# Nanobody recognition of an SRPBCC domain-containing protein

The target was an SRPBCC domain-containing protein from Myxococcaceae.

Target sequence: MLLVRTEDFIDAPPEQVWEVLSDFARYPDWNPLVLEARGRLEVGARVAMRAYPPGGPAWWALCFTATLVRVESPGALEWTGGVPGVLRGRHFFHLTMEGRGTRLVHGEEFQGAATVLFGKKRVAAIHTAYAAMNRALAERVRG

Starting nanobody, numbered sequentially along the chain: DVQLQASGGGSVQAGGSLRLSCVASQNLLEFRTLGWYRQVPGSQRERVALIIPRSILYAGSVEGRFTISRDNAKNSIYLQMNNLKPEDSAVYYCRAMDYYTYWGQGTQVTVSS

Modelled complex:
């Protein structure tokens, strides 16, 4: 199991961050990593996604299906995806109130045989990609 | 520092056409995503069209009417807008992305009925 974790502060209440994060239909409008997402916002729902794979080839965007495993407004959104036995990820966003704003914890737990190929450069690229999404989320929330 | 200069906006009657241009200060091949977005006052920006590796994505409301393209030799991204409707009126922004996002300054498109 390999964990990549980012943490950022967003100067808006968790409910406002959640409204952006949970609106899959609007992901193309702001999200630099997940270019499309279609599906219901409920545990067990399958969400069709088009995204740049984190740490993967920069020239490649993939279509895949994620399964929502945690939907707890306004504090937690988690989904899973990947190929069982090869590489599977649990992608998570956790929002907690901090003052008048939000502490965002955003990351992914990776499992499977392919994790042995994750060197320092790939891990750093994944971290950079998730930090870029955090920045875009914060910008979208503010306006 | 990446700069994007958008132009080509203006006023046009419904059913008309406009071509938006966006010139980048750097080689377009350095970005993995290029696109056009638009914003109506009081609303947030929304995606109009994206060029990604091996694919082009359009908003459903513009598919068949708008065409995004690029000219790498001129470091330019274009949006050909045909059969314009009043609801296409907005400020249009170009965007280029690698790990960071860079926005152009926007160009106003106004479509009168």
């Amino acid at each position: 199991m390999l964990l990549v974790r980012t943490e950022d502060f967003i100067d808006a209440p968790p409910e406002q961050v959640w409204e952006v994060l949970s609106d899959f239909a609007r992901y193309p409008d702001w999200n630099p990593l997940v270019l499309e997402a279609r599906g219901r916002l409920e545990v067990g729902a399958r969400v069709a996604m088009r995204a740049y794979p984190p740490g993967g080839p920069a020239w490649w965007a993939l279509c895949f299906t994620a399964t929502l495993v945690r939907v707890e407004s306004p504090g937690a959104l988690e989904w899973t995806g990947g190929v069982p036995g090869v590489l599977r990820g649990r992608h998570f966003f956790h929002l907690t109130m901090e003052g008048r704003g939000t502490r965002l914890v955003h990351g992914e737990e990776f499992q499977g045989a392919a994790t042995v190929l994750f060197g320092k450069k790939r891990v750093a690229a994944i971290h950079t990609a998730y930090a870029a999404m955090n920045r875009a989320l914060a910008e979208r929330v503010r306006g | 520092d990446v700069q994007l200069q958008a132009s080509g906006g203006g006023s046009v009657q419904a059913g008309g056409s406009l071509r938006l241009s966006c010139v980048a200060s750097q080689n377009l091949l350095e970005f993995r995503t290029l696109g056009w977005y638009r914003q109506v006052p009081g609303s947030q920006r929304e995606r109009v069209a994206l060029i990604i590796p091996r694919s082009i994505l359009y908003a459903g409301s513009v598919e068949g009417r708008f065409t995004i393209s690029r000219d790498n030799a001129k470091n330019s991204i274009y949006l050909q807008m045909n059969n314009l409707k009043p609801e296409d009126s907005a400020v249009y922004y170009c965007r280029a992305m690698d790990y960071y996002t860079y926005w152009g300054q926007g160009t106003q498109v106004t479509v009168s009925s």

All structures and binding effects described here came from computation rather than measurement.

## 1. P53V+Y99F

The P53V+Y99F variant was strongly favored by the calculation and became the working design. In CDR3, Tyr99 had rested against target Thr128, whereas Phe99 also reached Tyr52, Ala129 and Ala132 and made a backbone hydrogen bond with Arg135. In CDR2, Val53 kept the proline's contact with target Trp59 but lost Tyr52. The small helical side chains plausibly offered a flat seat for the ring, but the whole pose shifted, and neither mutation could be credited alone.

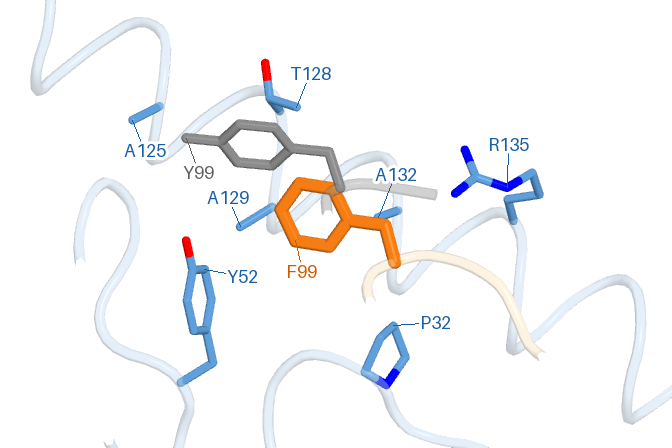
Y99F near target Tyr52, Thr128, Ala129 and Ala132, with the old side chain gray, the new one orange and target residues blue. The close-ups each come from a single predicted structure, whose polar contacts are dashed; a bond that most other predictions lack is treated as absent in the text.

## 2. R32W+F99V+Y100E

With R32W+F99V+Y100E, the nanobody was far less likely to bind, by the model, and could not be placed reliably. In the working design, CDR1 Arg32 had hydrogen-bonded to target Tyr52, while CDR3 Phe99 and Tyr100 lay along the helix bearing Arg135. Tryptophan may have crowded the first site, and valine was probably too short to replace the ring. Glutamate's potential attraction to target Arg135 did not rescue the combination.

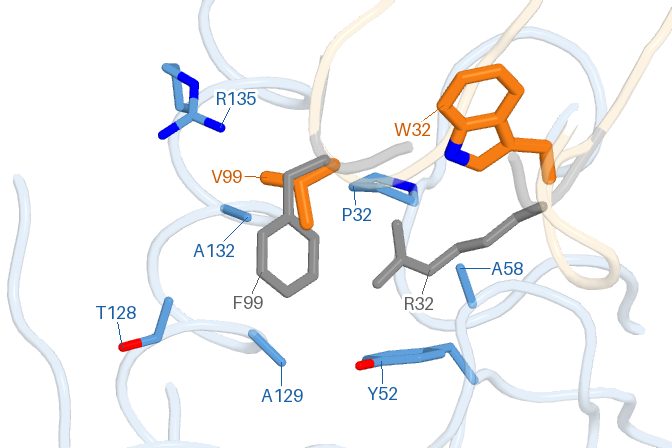
F99V and R32W laid onto the earlier pose, near target Tyr52, Ala58 and Thr128.

## 3. I52V+S55Q

The CDR2 variant I52V+S55Q was far inferior by the score and yielded no dependable complex. Ile52 had contacted target Pro28, Leu35 and Glu36, and Ser55 had hydrogen-bonded to target Arg50. Shortening the first side chain may have loosened the packing, while lengthening the second may have spoiled the bond's geometry.

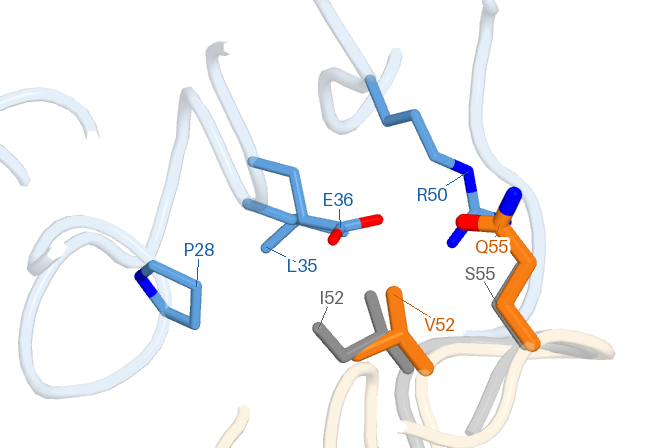
I52V and S55Q laid onto the earlier pose, beside target Pro28, Leu35, Glu36 and Arg50.

## 4. L29F+L57D

The calculation strongly disfavored L29F+L57D and left its orientation uncertain. CDR1 Leu29 had only grazed target Ala58 and Trp59, whereas CDR2 Leu57 had leaned on target Pro28. A carboxylate is a poor partner for a nonpolar proline ring, which made Asp57 the likelier cause, although it was not tested alone.

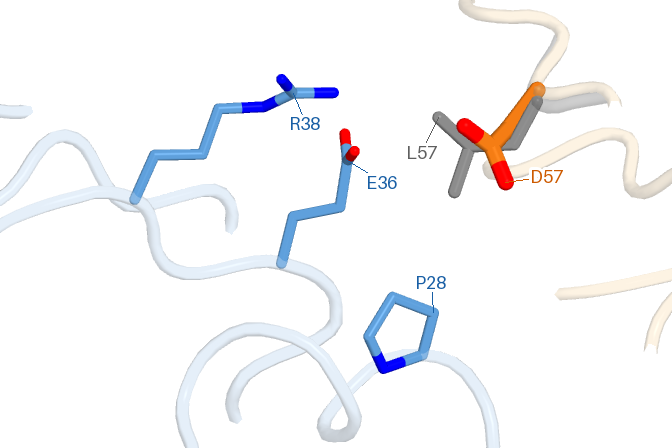
L57D laid onto the earlier pose, near target Pro28, Glu36 and Arg38.

## 5. L29I+R32V+R95Q

L29I+R32V+R95Q was predicted to bind far more weakly, and no convincing arrangement emerged. Leu29 had been peripheral, but Arg32 had stretched across target Leu35, Tyr52 and Ala58, and CDR3 Arg95 had hydrogen-bonded to the backbone of target Asp29. The shorter replacements for these arginines probably lacked the necessary reach.

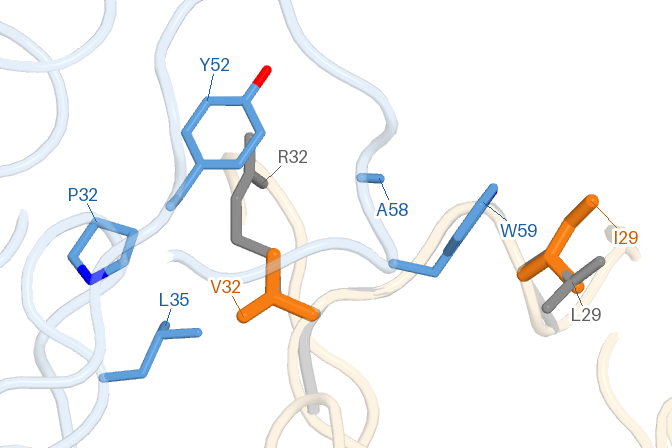
R32V and L29I laid onto the earlier pose, near target Leu35, Tyr52, Ala58 and Trp59.

## 6. S55K+F99Y

The modelled interface improved with S55K+F99Y, and both mutations were carried forward. Where Ser55 had hydrogen-bonded to target Arg50, Lys55 lay against that residue and formed a salt bridge with Glu36, despite the nearby positive charge of Arg38. Framework Arg47 gained contacts with target Ala25 and Pro28. Because Tyr99 kept the same partners as phenylalanine, the new ion pair was a plausible, though unproven, source of the gain.

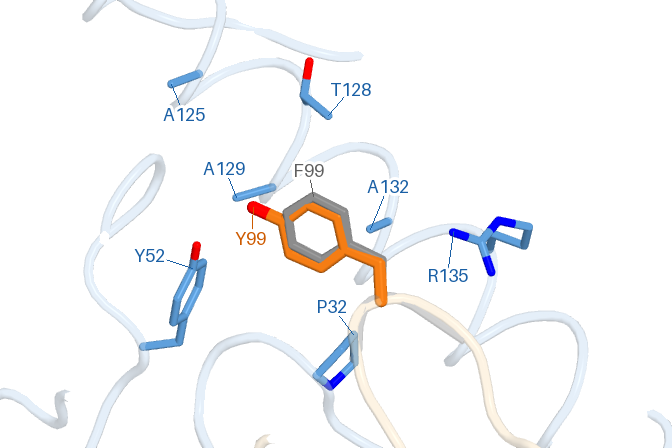
F99Y among target Tyr52, Thr128, Ala129, Ala132 and Arg135.

## 7. M97L+D98W+Y99M

Under the CDR3 mutations M97L+D98W+Y99M, the modelled interface deteriorated sharply. Leu97 retained target Pro32 but lost Asn31, while Trp98 reached target Tyr52, which the aspartate had not. Met99 kept target Thr128 and the backbone hydrogen bond with Arg135 but gave up Tyr52, Ala129 and Ala132. A flexible chain apparently covered this surface less well than a ring, even with a new aromatic residue next door.

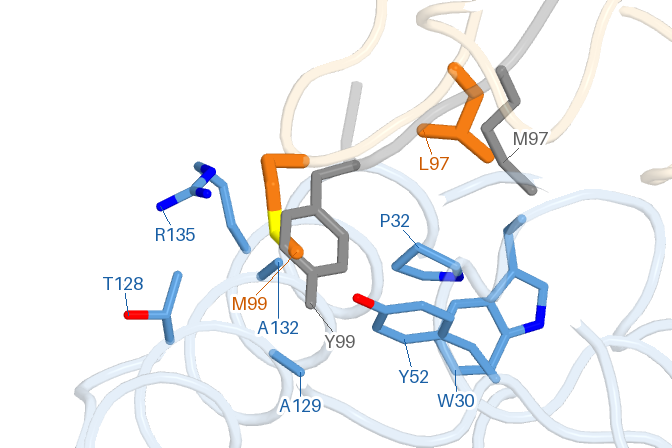
Y99M and M97L near target Pro32, Tyr52, Thr128 and Arg135.

## 8. F31L+L50F

By the model, F31L+L50F was much less likely to bind, and its position on the target was unresolved. CDR1 Phe31 had merely brushed target Ala58, while CDR2 Leu50 had sat against target Pro28. The bulkier Phe50 may not have fitted there, or Phe31 may have been needed to shape its own loop.

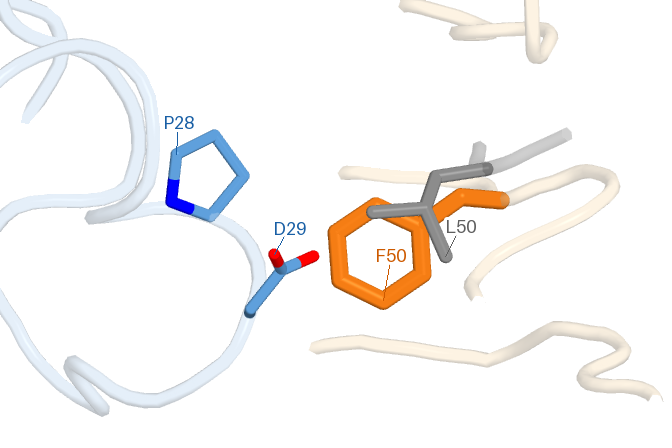
L50F beside target Pro28 and Asp29.

## 9. L29F+R32K+V53P

L29F+R32K+V53P was superior by the score and became the working design. Phe29 settled against target Trp59, which leucine had scarcely reached, and Lys32 preserved arginine's contacts with target Leu35, Tyr52 and Ala58. Pro53 kept valine's contacts with target Trp59, Trp60 and Ala61, and took over from binder Ile52 a contact with Leu35 and a backbone hydrogen bond with Arg50. Binder Arg54 gained a hydrogen bond to the backbone of target Ala61.

Aromatic packing and a stiffer CDR2 may both have helped. The presence of Phe29 here also strengthened the suspicion that Asp57 had harmed variant 4.

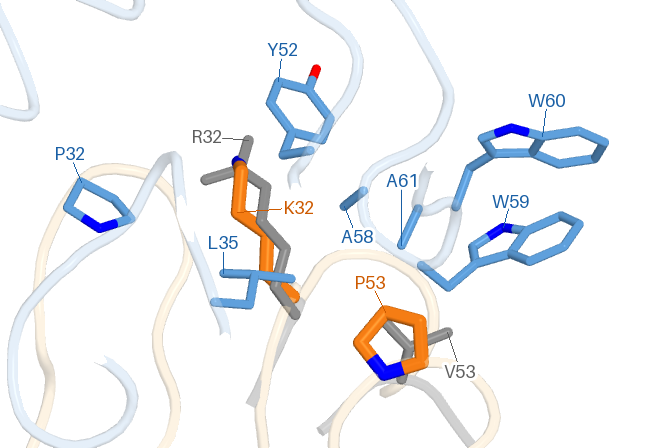
V53P and R32K near target Leu35, Tyr52, Trp59 and Trp60.

## 10. M97A+Y99I+Y100S

Much weaker binding was predicted for M97A+Y99I+Y100S. Ala97 lost the methionine's hold on target Asn31 and Pro32, and Ser100 lost the tyrosine's contact with target Arg135. Of the target residues around Tyr99, isoleucine retained only Thr128. The smaller side chains seemingly removed too much of the CDR3 surface for new contacts elsewhere to compensate.

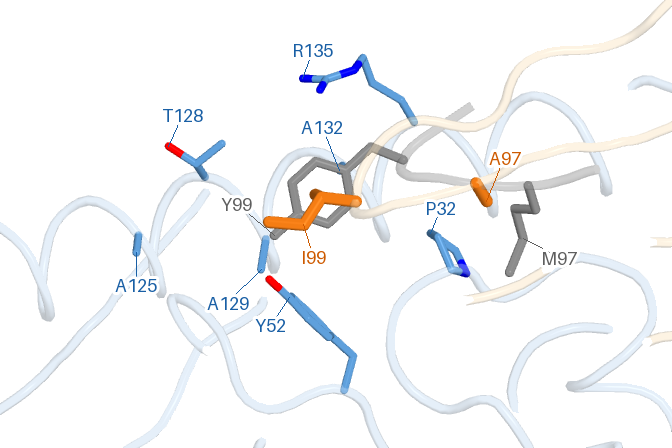
Y99I and M97A near target Pro32, Tyr52, Thr128 and Ala132.

## 11. L50R+Y99P

L50R+Y99P was heavily disfavored by the calculation, which found no trustworthy binding geometry. Arginine introduced a charge where binder Leu50 had met the nonpolar target Pro28. Proline removed the ring spanning target Tyr52 and the helix, and may have distorted the backbone that bonded to Arg135. Either mutation could have been responsible.

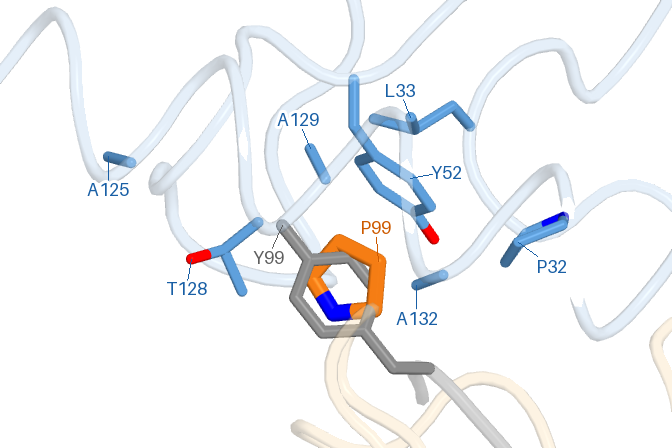
Y99P near target Tyr52, Thr128, Ala129 and Ala132.

## 12. F29L+Y100L

F29L+Y100L proved far inferior to the working design by the score. The two rings had rested on target Trp59 and Arg135, respectively, and the leucines made only glancing contact with them. Hydrogen bonds from binder Arg54 to target Ala61 and from binder Tyr99 to target Arg135 also disappeared. Flat aromatic faces probably suited the indole and guanidinium groups better than branched chains did.

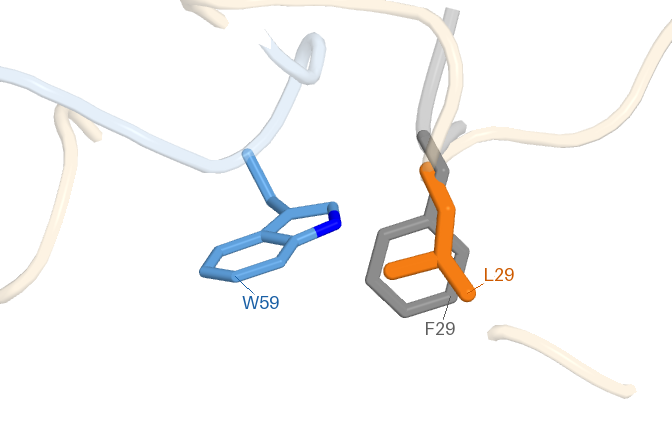
F29L beside target Trp59.

## 13. F31Y+K55H

The modelled interface deteriorated greatly with F31Y+K55H. His55, shorter than lysine and usually neutral, lost the salt bridge with target Glu36 and only skimmed Arg50. Tyr31 lacked even phenylalanine's faint contacts with target Ala58 and Trp59. The pose shifted, and binder Phe29 no longer packed against target Trp59. The ion pair may have helped orient the nanobody, although an effect of Tyr31 on CDR1 could not be excluded.

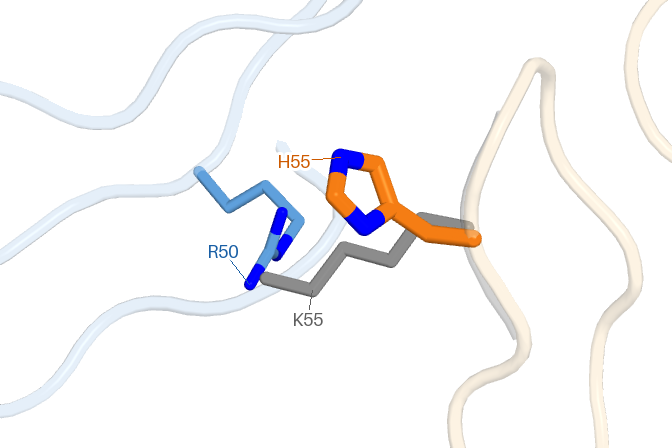
K55H beside target Arg50, with the old binder laid onto the new pose.

## 14. F29Y+L57Y+D98R

The model rated F29Y+L57Y+D98R far less likely to bind. Tyr29 still met target Trp59, and Arg98, like the aspartate, hardly engaged target Pro32. Tyr57 exchanged leucine's contact with target Pro28 for packing and a hydrogen bond with Glu36. Meanwhile, the unchanged Tyr99 lost its interactions with target Tyr52, Ala129 and Arg135. These losses may have outweighed the new bonding, but the contacts did not reveal which mutation disturbed CDR3.

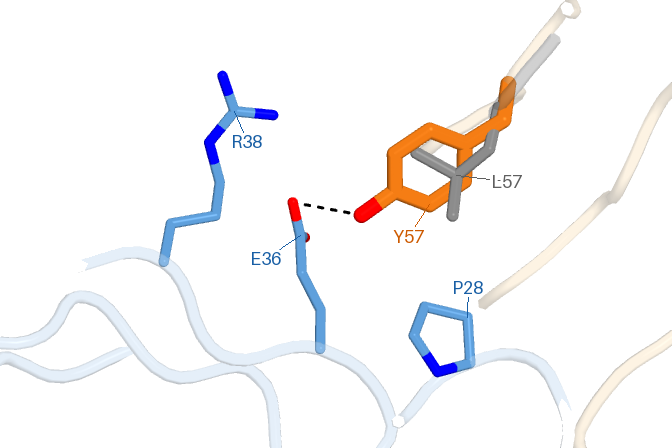
L57Y near target Pro28, Glu36 and Arg38.

## 15. F31N+P53Y+R54H

F31N+P53Y+R54H was predicted to bind much more weakly and could not be positioned with confidence. Pro53 had nestled among target Leu35, Trp59, Trp60 and Ala61, a space perhaps too tight for tyrosine. His54 may have fallen short of the target Ala61 backbone that arginine had reached, and Asn31 removed a possible support for CDR1.

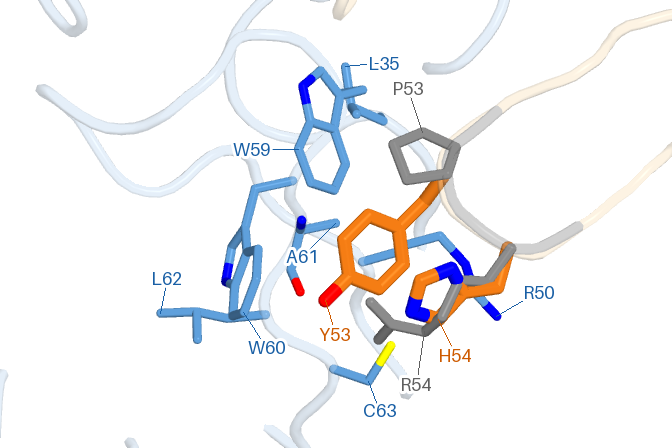
P53Y and R54H laid onto the earlier pose, near target Leu35, Arg50, Trp59 and Ala61.

## The final design and the target's preferences

Variant 9 was the best overall and was far superior to the start by the score. It differed from the start only by L29F+R32K+S55K, since both mutations of variant 1 had been reversed.

Final sequence: DVQLQASGGGSVQAGGSLRLSCVASQNLFEFKTLGWYRQVPGSQRERVALIIPRKILYAGSVEGRFTISRDNAKNSIYLQMNNLKPEDSAVYYCRAMDYYTYWGQGTQVTVSS

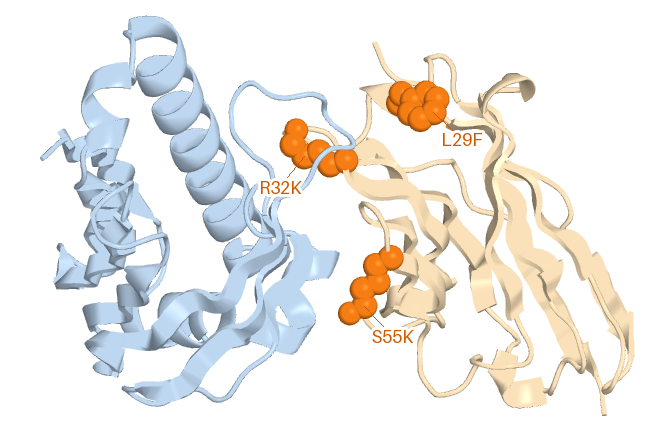
The final complex, with the target pale blue, the binder pale orange and the side chains changed by L29F+R32K+S55K as orange spheres.

Because every variant combined mutations, the preferences at single positions remained inferences. The predictions favored aromatic binder residues at three sites: position 99 across target Tyr52, Thr128, Ala129 and Ala132, position 100 against Arg135, and position 29 against Trp59. They also favored lysine at 55 to pair with target Glu36, a long lysine or arginine at 32, and a compact proline or valine at 53. Around target Pro28 to Pro32, the favored designs kept nonpolar Leu50, Leu57 and Met97, together with the polar contacts of Tyr37, Arg47 and Arg95. They retained Phe31 and Ile52 as well.

The calculation disfavored combinations that removed the CDR3 rings, put charge or extra bulk against target Pro28, enlarged binder position 53 to an aromatic ring, or gave up the salt bridge with target Glu36.